The target is a Sel1 repeat family protein, a type of protein built from stacked pairs of helices. The site addressed by the nanobody binder spanned several of those helices and a loop near the N-terminus, with hydrophobic patches set among polar and charged side chains.

Target sequence: MDYVLRRREPEASNTSDAAVADNPRQTAQWLLACAAQGELEAQALLGQILLDGHGIQRDPALARRWFSIAAARGHSMAINMLGRCHEHGWGGATDLPAALNCYQSAAAKGLDWAMYNQANLLATGRAGVVDLAQAFCLYQQAAELGHAKSMNLLGRFYEEGTVVLADPQTALEWFRRSAEGGDFRGQFSYAGRLLEQGDLTGAISWFNTALATGNLNFLRSASRTLQGLNHPELYDISQRYAQRTAELESSV

Starting nanobody: QVQLVESGGGLVQSGDSLRLSCTASGRSFSSLNMGWYRQAPGKRRELVADISIVGGTNYADSVKGRFTISRDNTKDTVYLQMNSLKPEDTAVYYCNAFDIFLKENYWGKGTQVTVSS

Co-folded model of the target and the binder:
């Protein structure tokens, strides 16, 4: 049984490739009309389909302008997406201080993904400032809202004792919640902790779950970690990680 | 984070109807493409129906003409009206949400539908 399928399960049915609920051109026409009428959610969504080229010609510069319109009206996801445009240079120049300001604004409105994005910039210092204490608090706020990726990062703070006293039991619980929340990095972290506790069956189960949804960057790192363990009972799962990594590298 | 709660499952006889509901919370429902999947014992999870942010619908061939998906953005709820139920429709039915901004999938815990002959 192959656990790689959560990310894309398109051939689960006999009609999955031909059967799409979304009509991209109709979606774009509907959103254009609603956004022109001033509907706030449609203005944010129009920004997103312009960024993606979904039913409309991809236009990141115009996408950024529509995100700006919705953001000025207080739309928290549009503020976050404007921050993403600044971080990645979509529709304009990269501006990491502006990205940080956008994420801070959206996080203040309660958006868990903006808390995560703000914390990432503060933890790495990419926007010119490092603040691990604030990053910890933001990851904690997002984790308490159910944000699985933030749970995994919070678990690392407790495991390593970063700005908090190291607490392996608290770290384990956050890794478990991250894993159950569907974060493939959290699933791999939790599997590793189960392995250290001697729960080989549980560890392999979670390693397989993470394999099913993991992206290429994760799989490269995870494959190296599993190979480095030289654990005889992990040989099969280690080979599956290496094979999946090679498959994704060859399709790039 | 999006949380999805299904309801409306149960035990019915062949030919009966059921209506499933799934209520979303935690984020704007209008940015979610919604869907229903099902998993019978020993089988893979399969798409039953989905509905886009603008109301476009798609159905698996096995349910076309019998099932209808709809959404009510004022109640943050997606529905699956299941008519002319067959024993082959027996499964756990899962609500799915796809956030078009974040490209993230969210799943409910599922509701059991059992159709006896």
């Amino acid at each position: 049984m192959d656990y790689v399928l959560r990310r894309r399960e398109p051939e689960a049915s006999n009609t999955s490739d031909a059967a799409v609920a979304d009509n991209p051109r109709q979606t774009a026409q509907w959103l254009l009309a609603c956004a022109a009428q001033g509907e706030l959610e449609a203005q944010a969504l129009l920004g997103q389909i312009l960024l993606d080229g979904h039913g409309i010609q991809r236009d990141p510069a115009l996408a950024r302008r529509w995100f700006s319109i919705a953001a000025a009206r207080g739309h928290s996801m549009a503020i976050n997406m404007l921050g993403r445009c600044h971080e990645h240079g979509w529709g304009g120049a990269t501006d990491l201080p502006a990205a940080l300001n956008c994420y801070q604004s959206a996080a203040a409105k309660g958006l868990d993904w903006a808390m995560y994005n703000q914390a990432n910039l503060l933890a790495t210092g990419r926007a010119g400032v490092v603040d691990l204490a604030q990053a910890f608090c933001l990851y904690q706020q997002a984790a308490e809202l159910g944000h699985a990726k933030s749970m995994n990062l919070l678990g690392r703070f407790y495991e390593e004792g970063t700005v908090v006293l190291a607490d392996p039991q608290t770290a384990l619980e956050w890794f478990r919640r991250s894993a159950e929340g569907g974060d493939f990095r959290g699933q791999f972290s939790y599997a590793g902790r189960l392995l250290e506790q001697g729960d080989l069956t549980g560890a392999i189960s979670w390693f397989n779950t993470a394999l099913a949804t993991g992206n290429l960057n994760f799989l490269r790192s995870a494959s190296r970690t599993l190979q480095g363990l030289n654990h005889p009972e992990l040989y099969d799962i280690s080979q599956r990680y290496a094979q999946r990594t090679a498959e994704l590298e060859s399709s790039v | 984070q999006v949380q999805l709660v299904e309801s409306g499952g149960g035990l019915v006889q062949s030919g009966d109807s059921l209506r499933l509901s799934c209520t979303a919370s935690g984020r704007s429902f209008s940015s979610l493409n919604m869907g229903w999947y099902r998993q019978a014992p020993g089988k893979r999870r399969e798409l039953v129906a989905d509905i886009s942010i603008v109301g476009g619908t798609n159905y698996a061939d096995s349910v076309k003409g019998r099932f209808t998906i709809s959404r009510d953005n004022t109640k943050d709820t997606v529905y699956l009206q299941m008519n002319s139920l067959k024993p082959e429709d027996t499964a756990v039915y899962y609500c799915n949400a796809f956030d078009i901004f974040l490209k993230e999938n969210y799943w409910g815990k599922g509701t059991q539908v059992t159709v006896s002959s």

Every structure and outcome described here was predicted by computation, and no binding was measured. Residues are numbered sequentially along each chain, not by an antibody scheme.

All three of the nanobody's binding loops (CDRs) met the target at the outset. In CDR1, Arg27 formed a salt bridge with target Asp112, while Ser28 and Ser30 hydrogen-bonded to target Glu41. CDR2 lay against target Ala19 to Asp22, Thr27 and Trp30. CDR3 covered target Leu45, Gln48, Met77 and Trp113. Each candidate was made from, and compared with, the best design so far, called the baseline.

G56S/F101Y/L102Y was predicted to be helpful and became the baseline. Like the leucine before it, binder Tyr102 rested on target Met77 and Trp113, but it also reached Arg84 and hydrogen-bonded to Asn80 and Asn117. Binder Tyr101 kept the phenylalanine's contacts, adding target Met81 and a hydrogen bond to the Leu45 backbone. Binder Ser56 only grazed the target, and the pose shifted. Tyrosine suits hydrophobic surfaces with polar rims, although no single swap could be credited here.

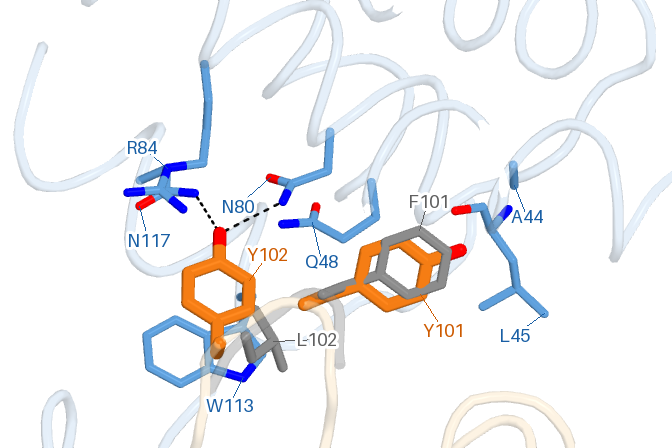
F101Y and L102Y, with old side chains in gray, new ones in orange, and target Ala44, Leu45, Gln48, Asn80, Arg84, Trp113 and Asn117 in blue. Dashes in these pictures mark polar contacts in a single prediction; only those that persist from model to model count as bonds in the text.

Y102F ranked lower and was dropped. The ring still lay on target Met77 and Trp113, but the hydrogen bonds to Asn80 and Asn117 and the contact with Arg84 disappeared. The binder also moved, and its Ser28 lost the bond to target Glu41. Because this swap removed only a hydroxyl, it suggested that the polar tip of Tyr102 helped anchor CDR3.

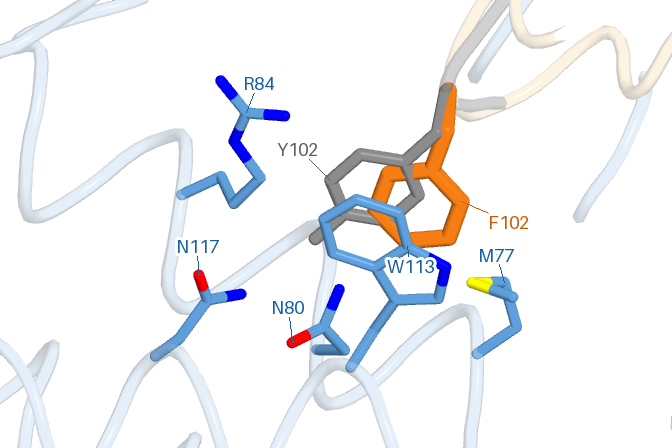
Y102F among target Met77, Asn80, Arg84, Trp113 and Asn117.

Y101S/Y102E/N105L brought a large predicted loss and was discarded. The candidate could not be placed reliably on the target, so its new contacts were unknown. Binder Asn105 had had no steady partner, whereas the two tyrosines had covered the target from Leu45 across Met77 to Trp113. Losing both rings was a plausible cause, but the three swaps were not separated.

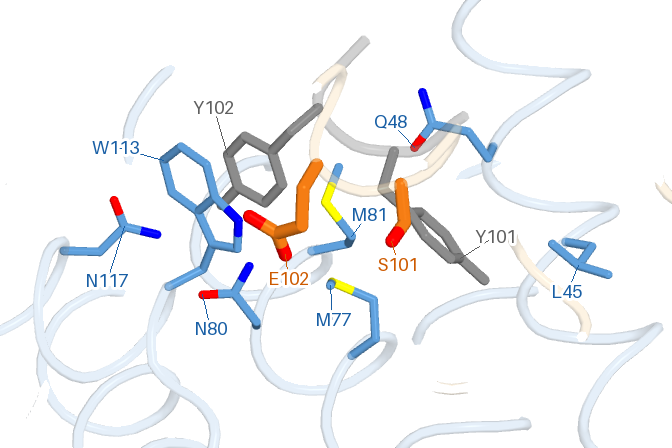
Y101S and Y102E, laid onto the baseline pose, near target Leu45, Gln48, Met77, Asn80, Met81, Trp113 and Asn117.

V54I ranked higher and was carried forward. Valine had touched target Thr27 and Trp30, and isoleucine, one carbon larger, reached Gln26 as well, probably filling this patch of helix more fully. The pose adjusted too. Binder Ser31 met target Glu41 and Leu45, and framework Leu47 met target Val20. In exchange, binder Ser30 lost its hydrogen bond to target Glu41, and binder Ile53 and Ile100 left target Leu45 and Gln48, respectively.

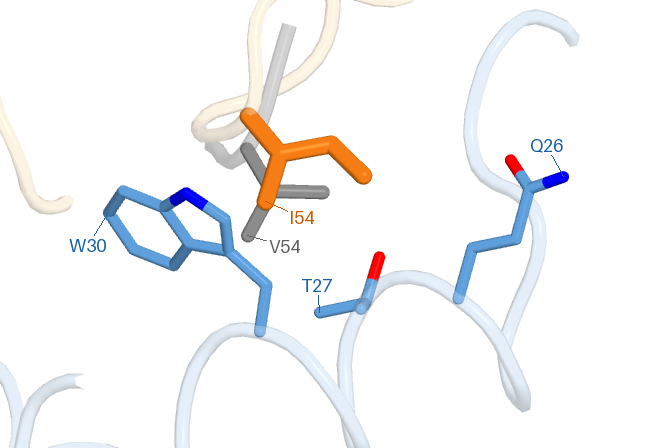
V54I beside target Gln26, Thr27 and Trp30.

N33T was predicted to be harmless, but with no gain it was not kept. Asparagine and threonine both sat against target Ala19, so either small polar residue seemed adequate there. Binder Ile100 regained its contact with target Gln48 without evident benefit.

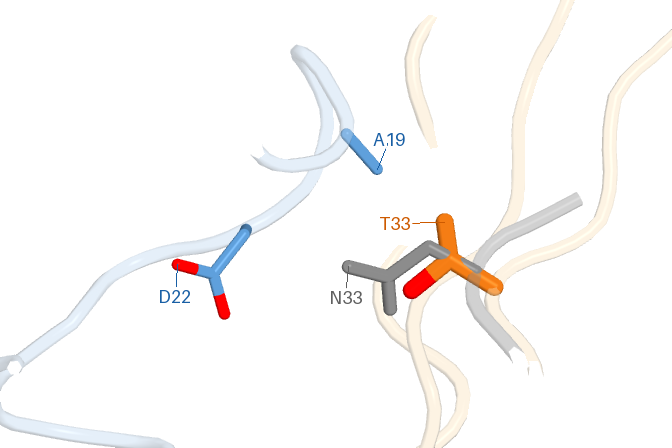
N33T near target Ala19 and Asp22.

S31V/I54M/N105Q was predicted to be harmful, and the baseline stood. Binder Val31 kept serine's contacts with target Glu41 and Leu45. Binder Met54 held target Gln26 and Trp30 but lost Thr27, while its neighbor Ile53 picked up Trp30. At binder position 105, a hydrogen bond to the backbone of target Ser16 gave way to packing against Asp17. Flexible methionine may have fitted less snugly than branched isoleucine, though the lost hydrogen bond could also have mattered.

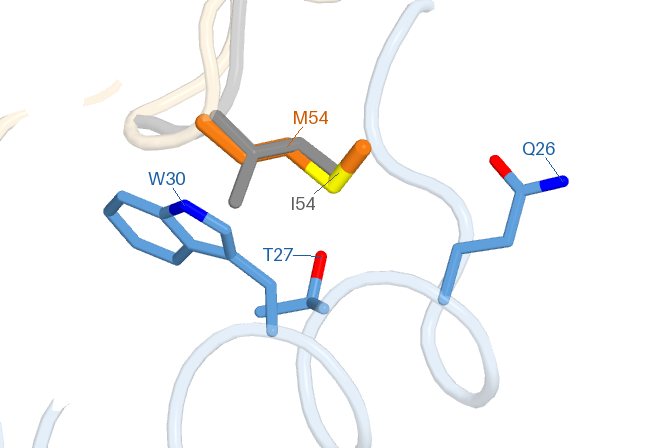
I54M beside target Gln26, Thr27 and Trp30.

I100H ranked about level with the baseline and was not adopted. Histidine leaned on target Leu45 as isoleucine had, although the pose shifted and binder Phe98 lost touch with target Asp17. The position apparently tolerated a more polar side chain that was bulky enough to reach the leucine.

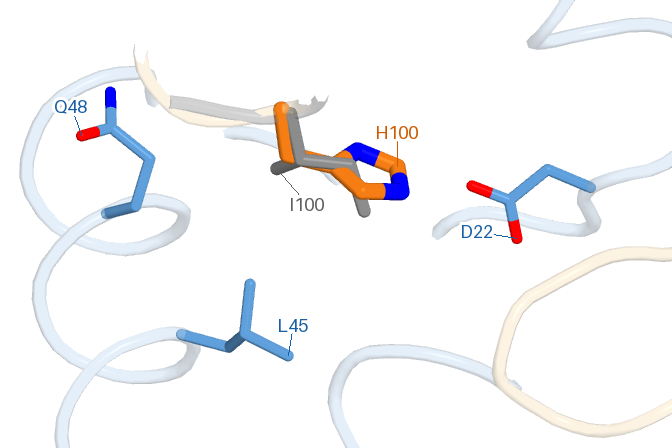
I100H with target Asp22, Leu45 and Gln48.

S56G/N58L/Y102F gave a predicted loss and was set aside. Binder residue 56 only brushed the target in either form, and Leu58 added target Ala19 to asparagine's contacts with Val20 and Ala21. Binder Phe102 again lacked the links to target Asn80, Arg84 and Asn117. The binder shifted, gaining contacts with target Leu5, Arg7 and Glu9 while losing ones with Asp17 and Val20. Since Y102F had ranked lower alone, it probably contributed here, leaving the effects of the other two swaps unresolved.

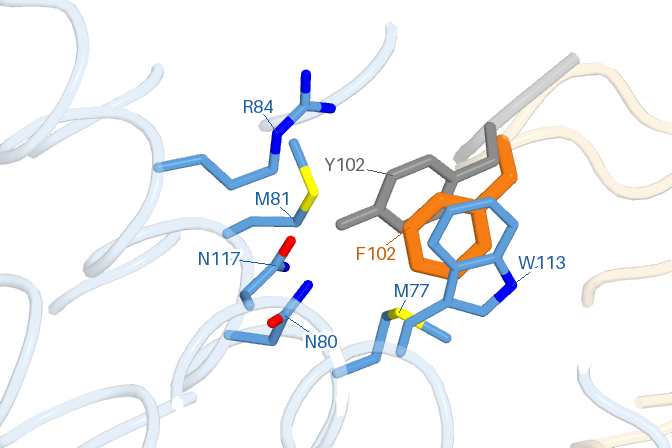
Y102F with target Met77, Asn80, Met81, Arg84, Trp113 and Asn117.

R27L made little predicted difference, so arginine stayed. In this baseline, binder Arg27 lay against target Met77, whereas leucine found no steady partner. Other contacts were traded: binder Ser30 regained its bond to target Glu41 and binder Ile53 returned to target Leu45, while binder Ser31 left both and Tyr101 lost a hydrogen bond to that same glutamate. The arginine appeared dispensable, perhaps because these changes balanced out.

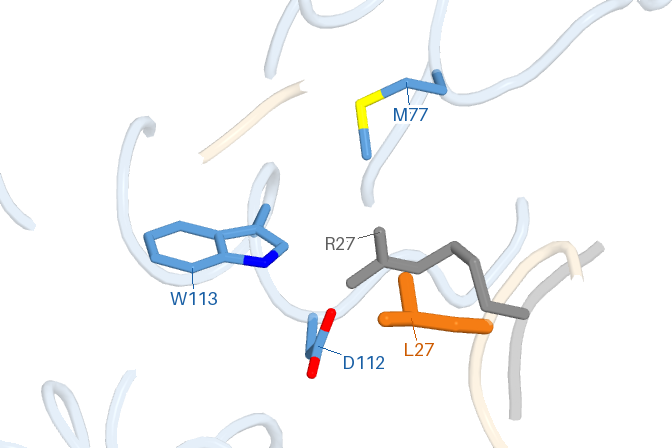
R27L near target Met77, Asp112 and Trp113.

I54S ranked far lower and was rejected. Isoleucine had spanned target Gln26, Thr27 and Trp30, but serine touched only Trp30. As the pose changed, binder Leu47 and Asn58 both came off target Val20, and binder Arg27 left target Met77. A small polar side chain offers little surface to a tryptophan ring, and hydrophobic packing here probably helped seat the rest of CDR2.

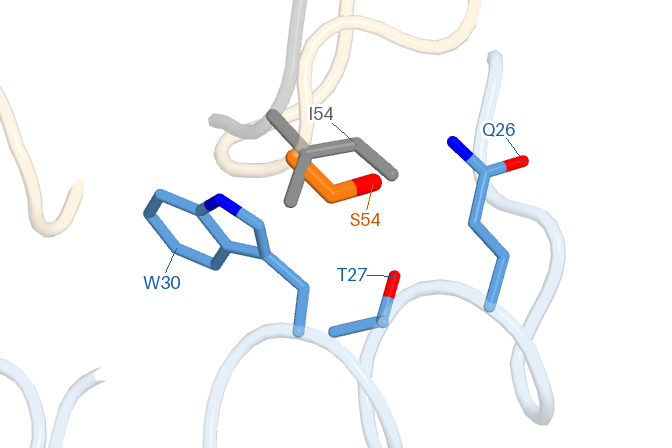
I54S beside target Gln26, Thr27 and Trp30.

S30L produced a predicted gain and joined the baseline. Binder Ser30 had been only skimming target Glu41 and Leu45. Leucine settled against Glu41, while binder Ser31 gave up its own contact with that residue. Glutamate has a nonpolar stem beneath its charged tip, and leucine may have covered it better, though this modest exchange of contacts did not fully explain the gain.

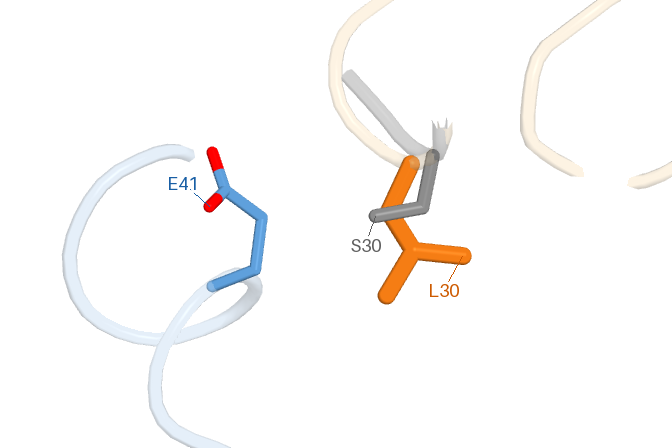
S30L next to target Glu41.

I100S was predicted to be very harmful and was not kept. Isoleucine had rested on target Leu45, but serine made no steady contact. The binder moved, and its Gln1, Arg27 and Ser28 lost, respectively, a contact with target Leu145, the salt bridge to Asp112 and packing against Glu41. Read alongside the neutral histidine swap, this suggested that position 100 needed bulk more than strict hydrophobicity.

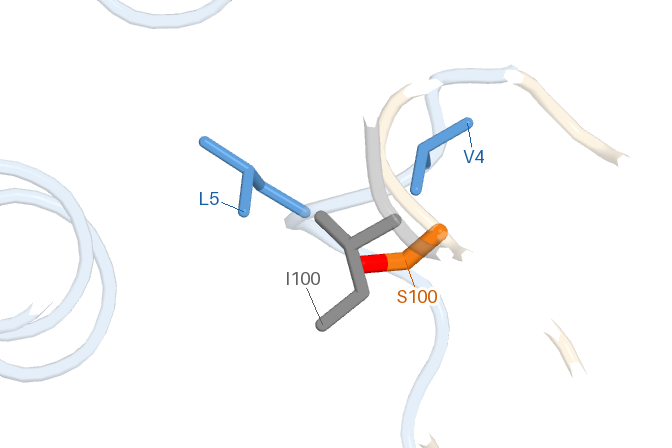
I100S, with the baseline binder laid onto the new pose, near target Val4 and Leu5.

N33T/I54F/Y102F ranked far lower, leaving the baseline unchanged. Binder residue 33 lost target Ala19, Phe54 kept target Thr27 and Trp30 but not Gln26, and binder Phe102 lacked the tyrosine's hydrogen bonds. In the altered pose, binder Asp50 also lost its packing and backbone hydrogen bond with target Val20. On earlier baselines, N33T alone had been neutral and Y102F a plain loss. The larger drop might therefore have reflected a poorly fitting ring at position 54, or the swaps acting together.

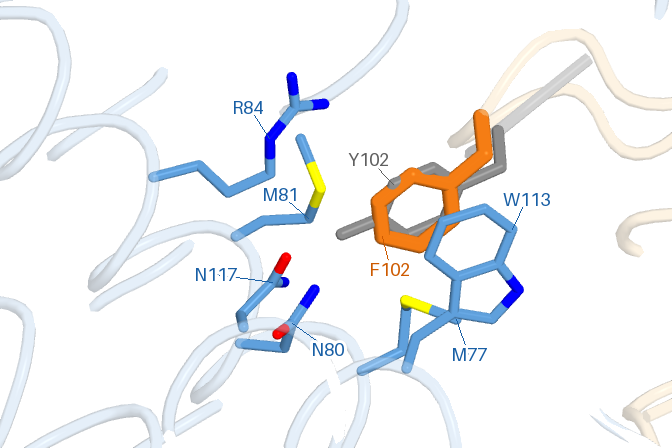
Y102F surrounded by target Met77, Asn80, Met81, Arg84, Trp113 and Asn117.

I53F came out as a predicted loss and was dropped. Phenylalanine kept isoleucine's contacts with target Thr27 and Leu31 and added Trp30 and Leu45. However, the pose shifted: binder Ser28 stopped packing against target Glu41, binder Asn33 slid from target Ala19 to Val20, and binder Asp50 lost its bond to the Val20 backbone. The larger ring seemed to win local contacts at the expense of the wider fit.

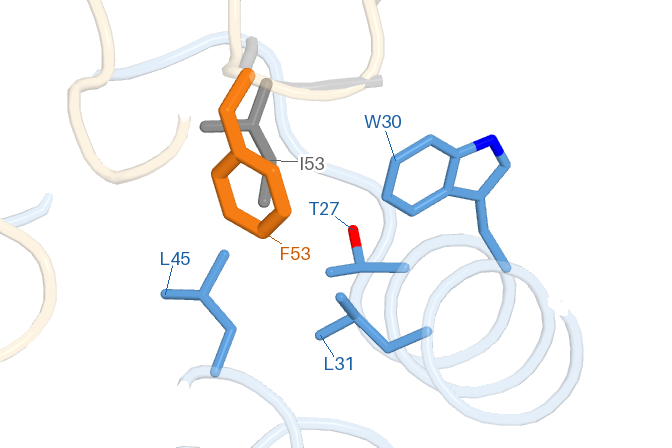
I53F among target Thr27, Trp30, Leu31 and Leu45.

The best design overall carried S30L/V54I/G56S/F101Y/L102Y. It ranked far higher than the starting nanobody, and its interface was predicted with confidence.

Final sequence: QVQLVESGGGLVQSGDSLRLSCTASGRSFLSLNMGWYRQAPGKRRELVADISIIGSTNYADSVKGRFTISRDNTKDTVYLQMNSLKPEDTAVYYCNAFDIYYKENYWGKGTQVTVSS

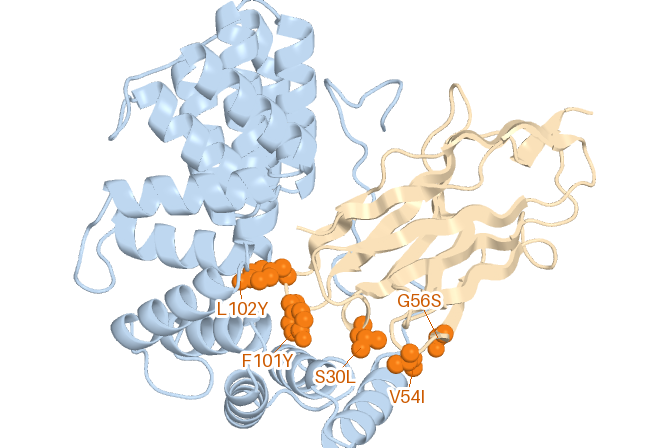
The whole final complex, with the target in pale blue, the binder in pale orange and the side chains that differ from the start as orange spheres.

Taken together, the predictions favored a binder that held this target through aromatic residues in CDR3 and aliphatic ones in CDR2. The clearest preferences were tyrosine at binder position 102, with its ring on target Met77 and Trp113 and its hydroxyl toward Asn80 and Asn117, and isoleucine at 54, across target Gln26, Thr27 and Trp30. Binder position 100 needed enough bulk to reach target Leu45, and leucine was preferred to serine at 30, beside target Glu41. Binder Tyr101 made broad contacts around target Leu45, although neither it nor Ser56 was tested alone. Binder positions 27 and 33 each tolerated the one alternative tried.

The predictions argued against shrinking binder residue 54 or 100 to serine, removing the hydroxyl at 102, or enlarging 53 to phenylalanine. Less certainly, because other swaps came with them, they disfavored methionine or phenylalanine at 54 and replacing the tyrosines at 101 and 102 together. The favored side chains were large enough to cover their own patch without disturbing the contacts around it.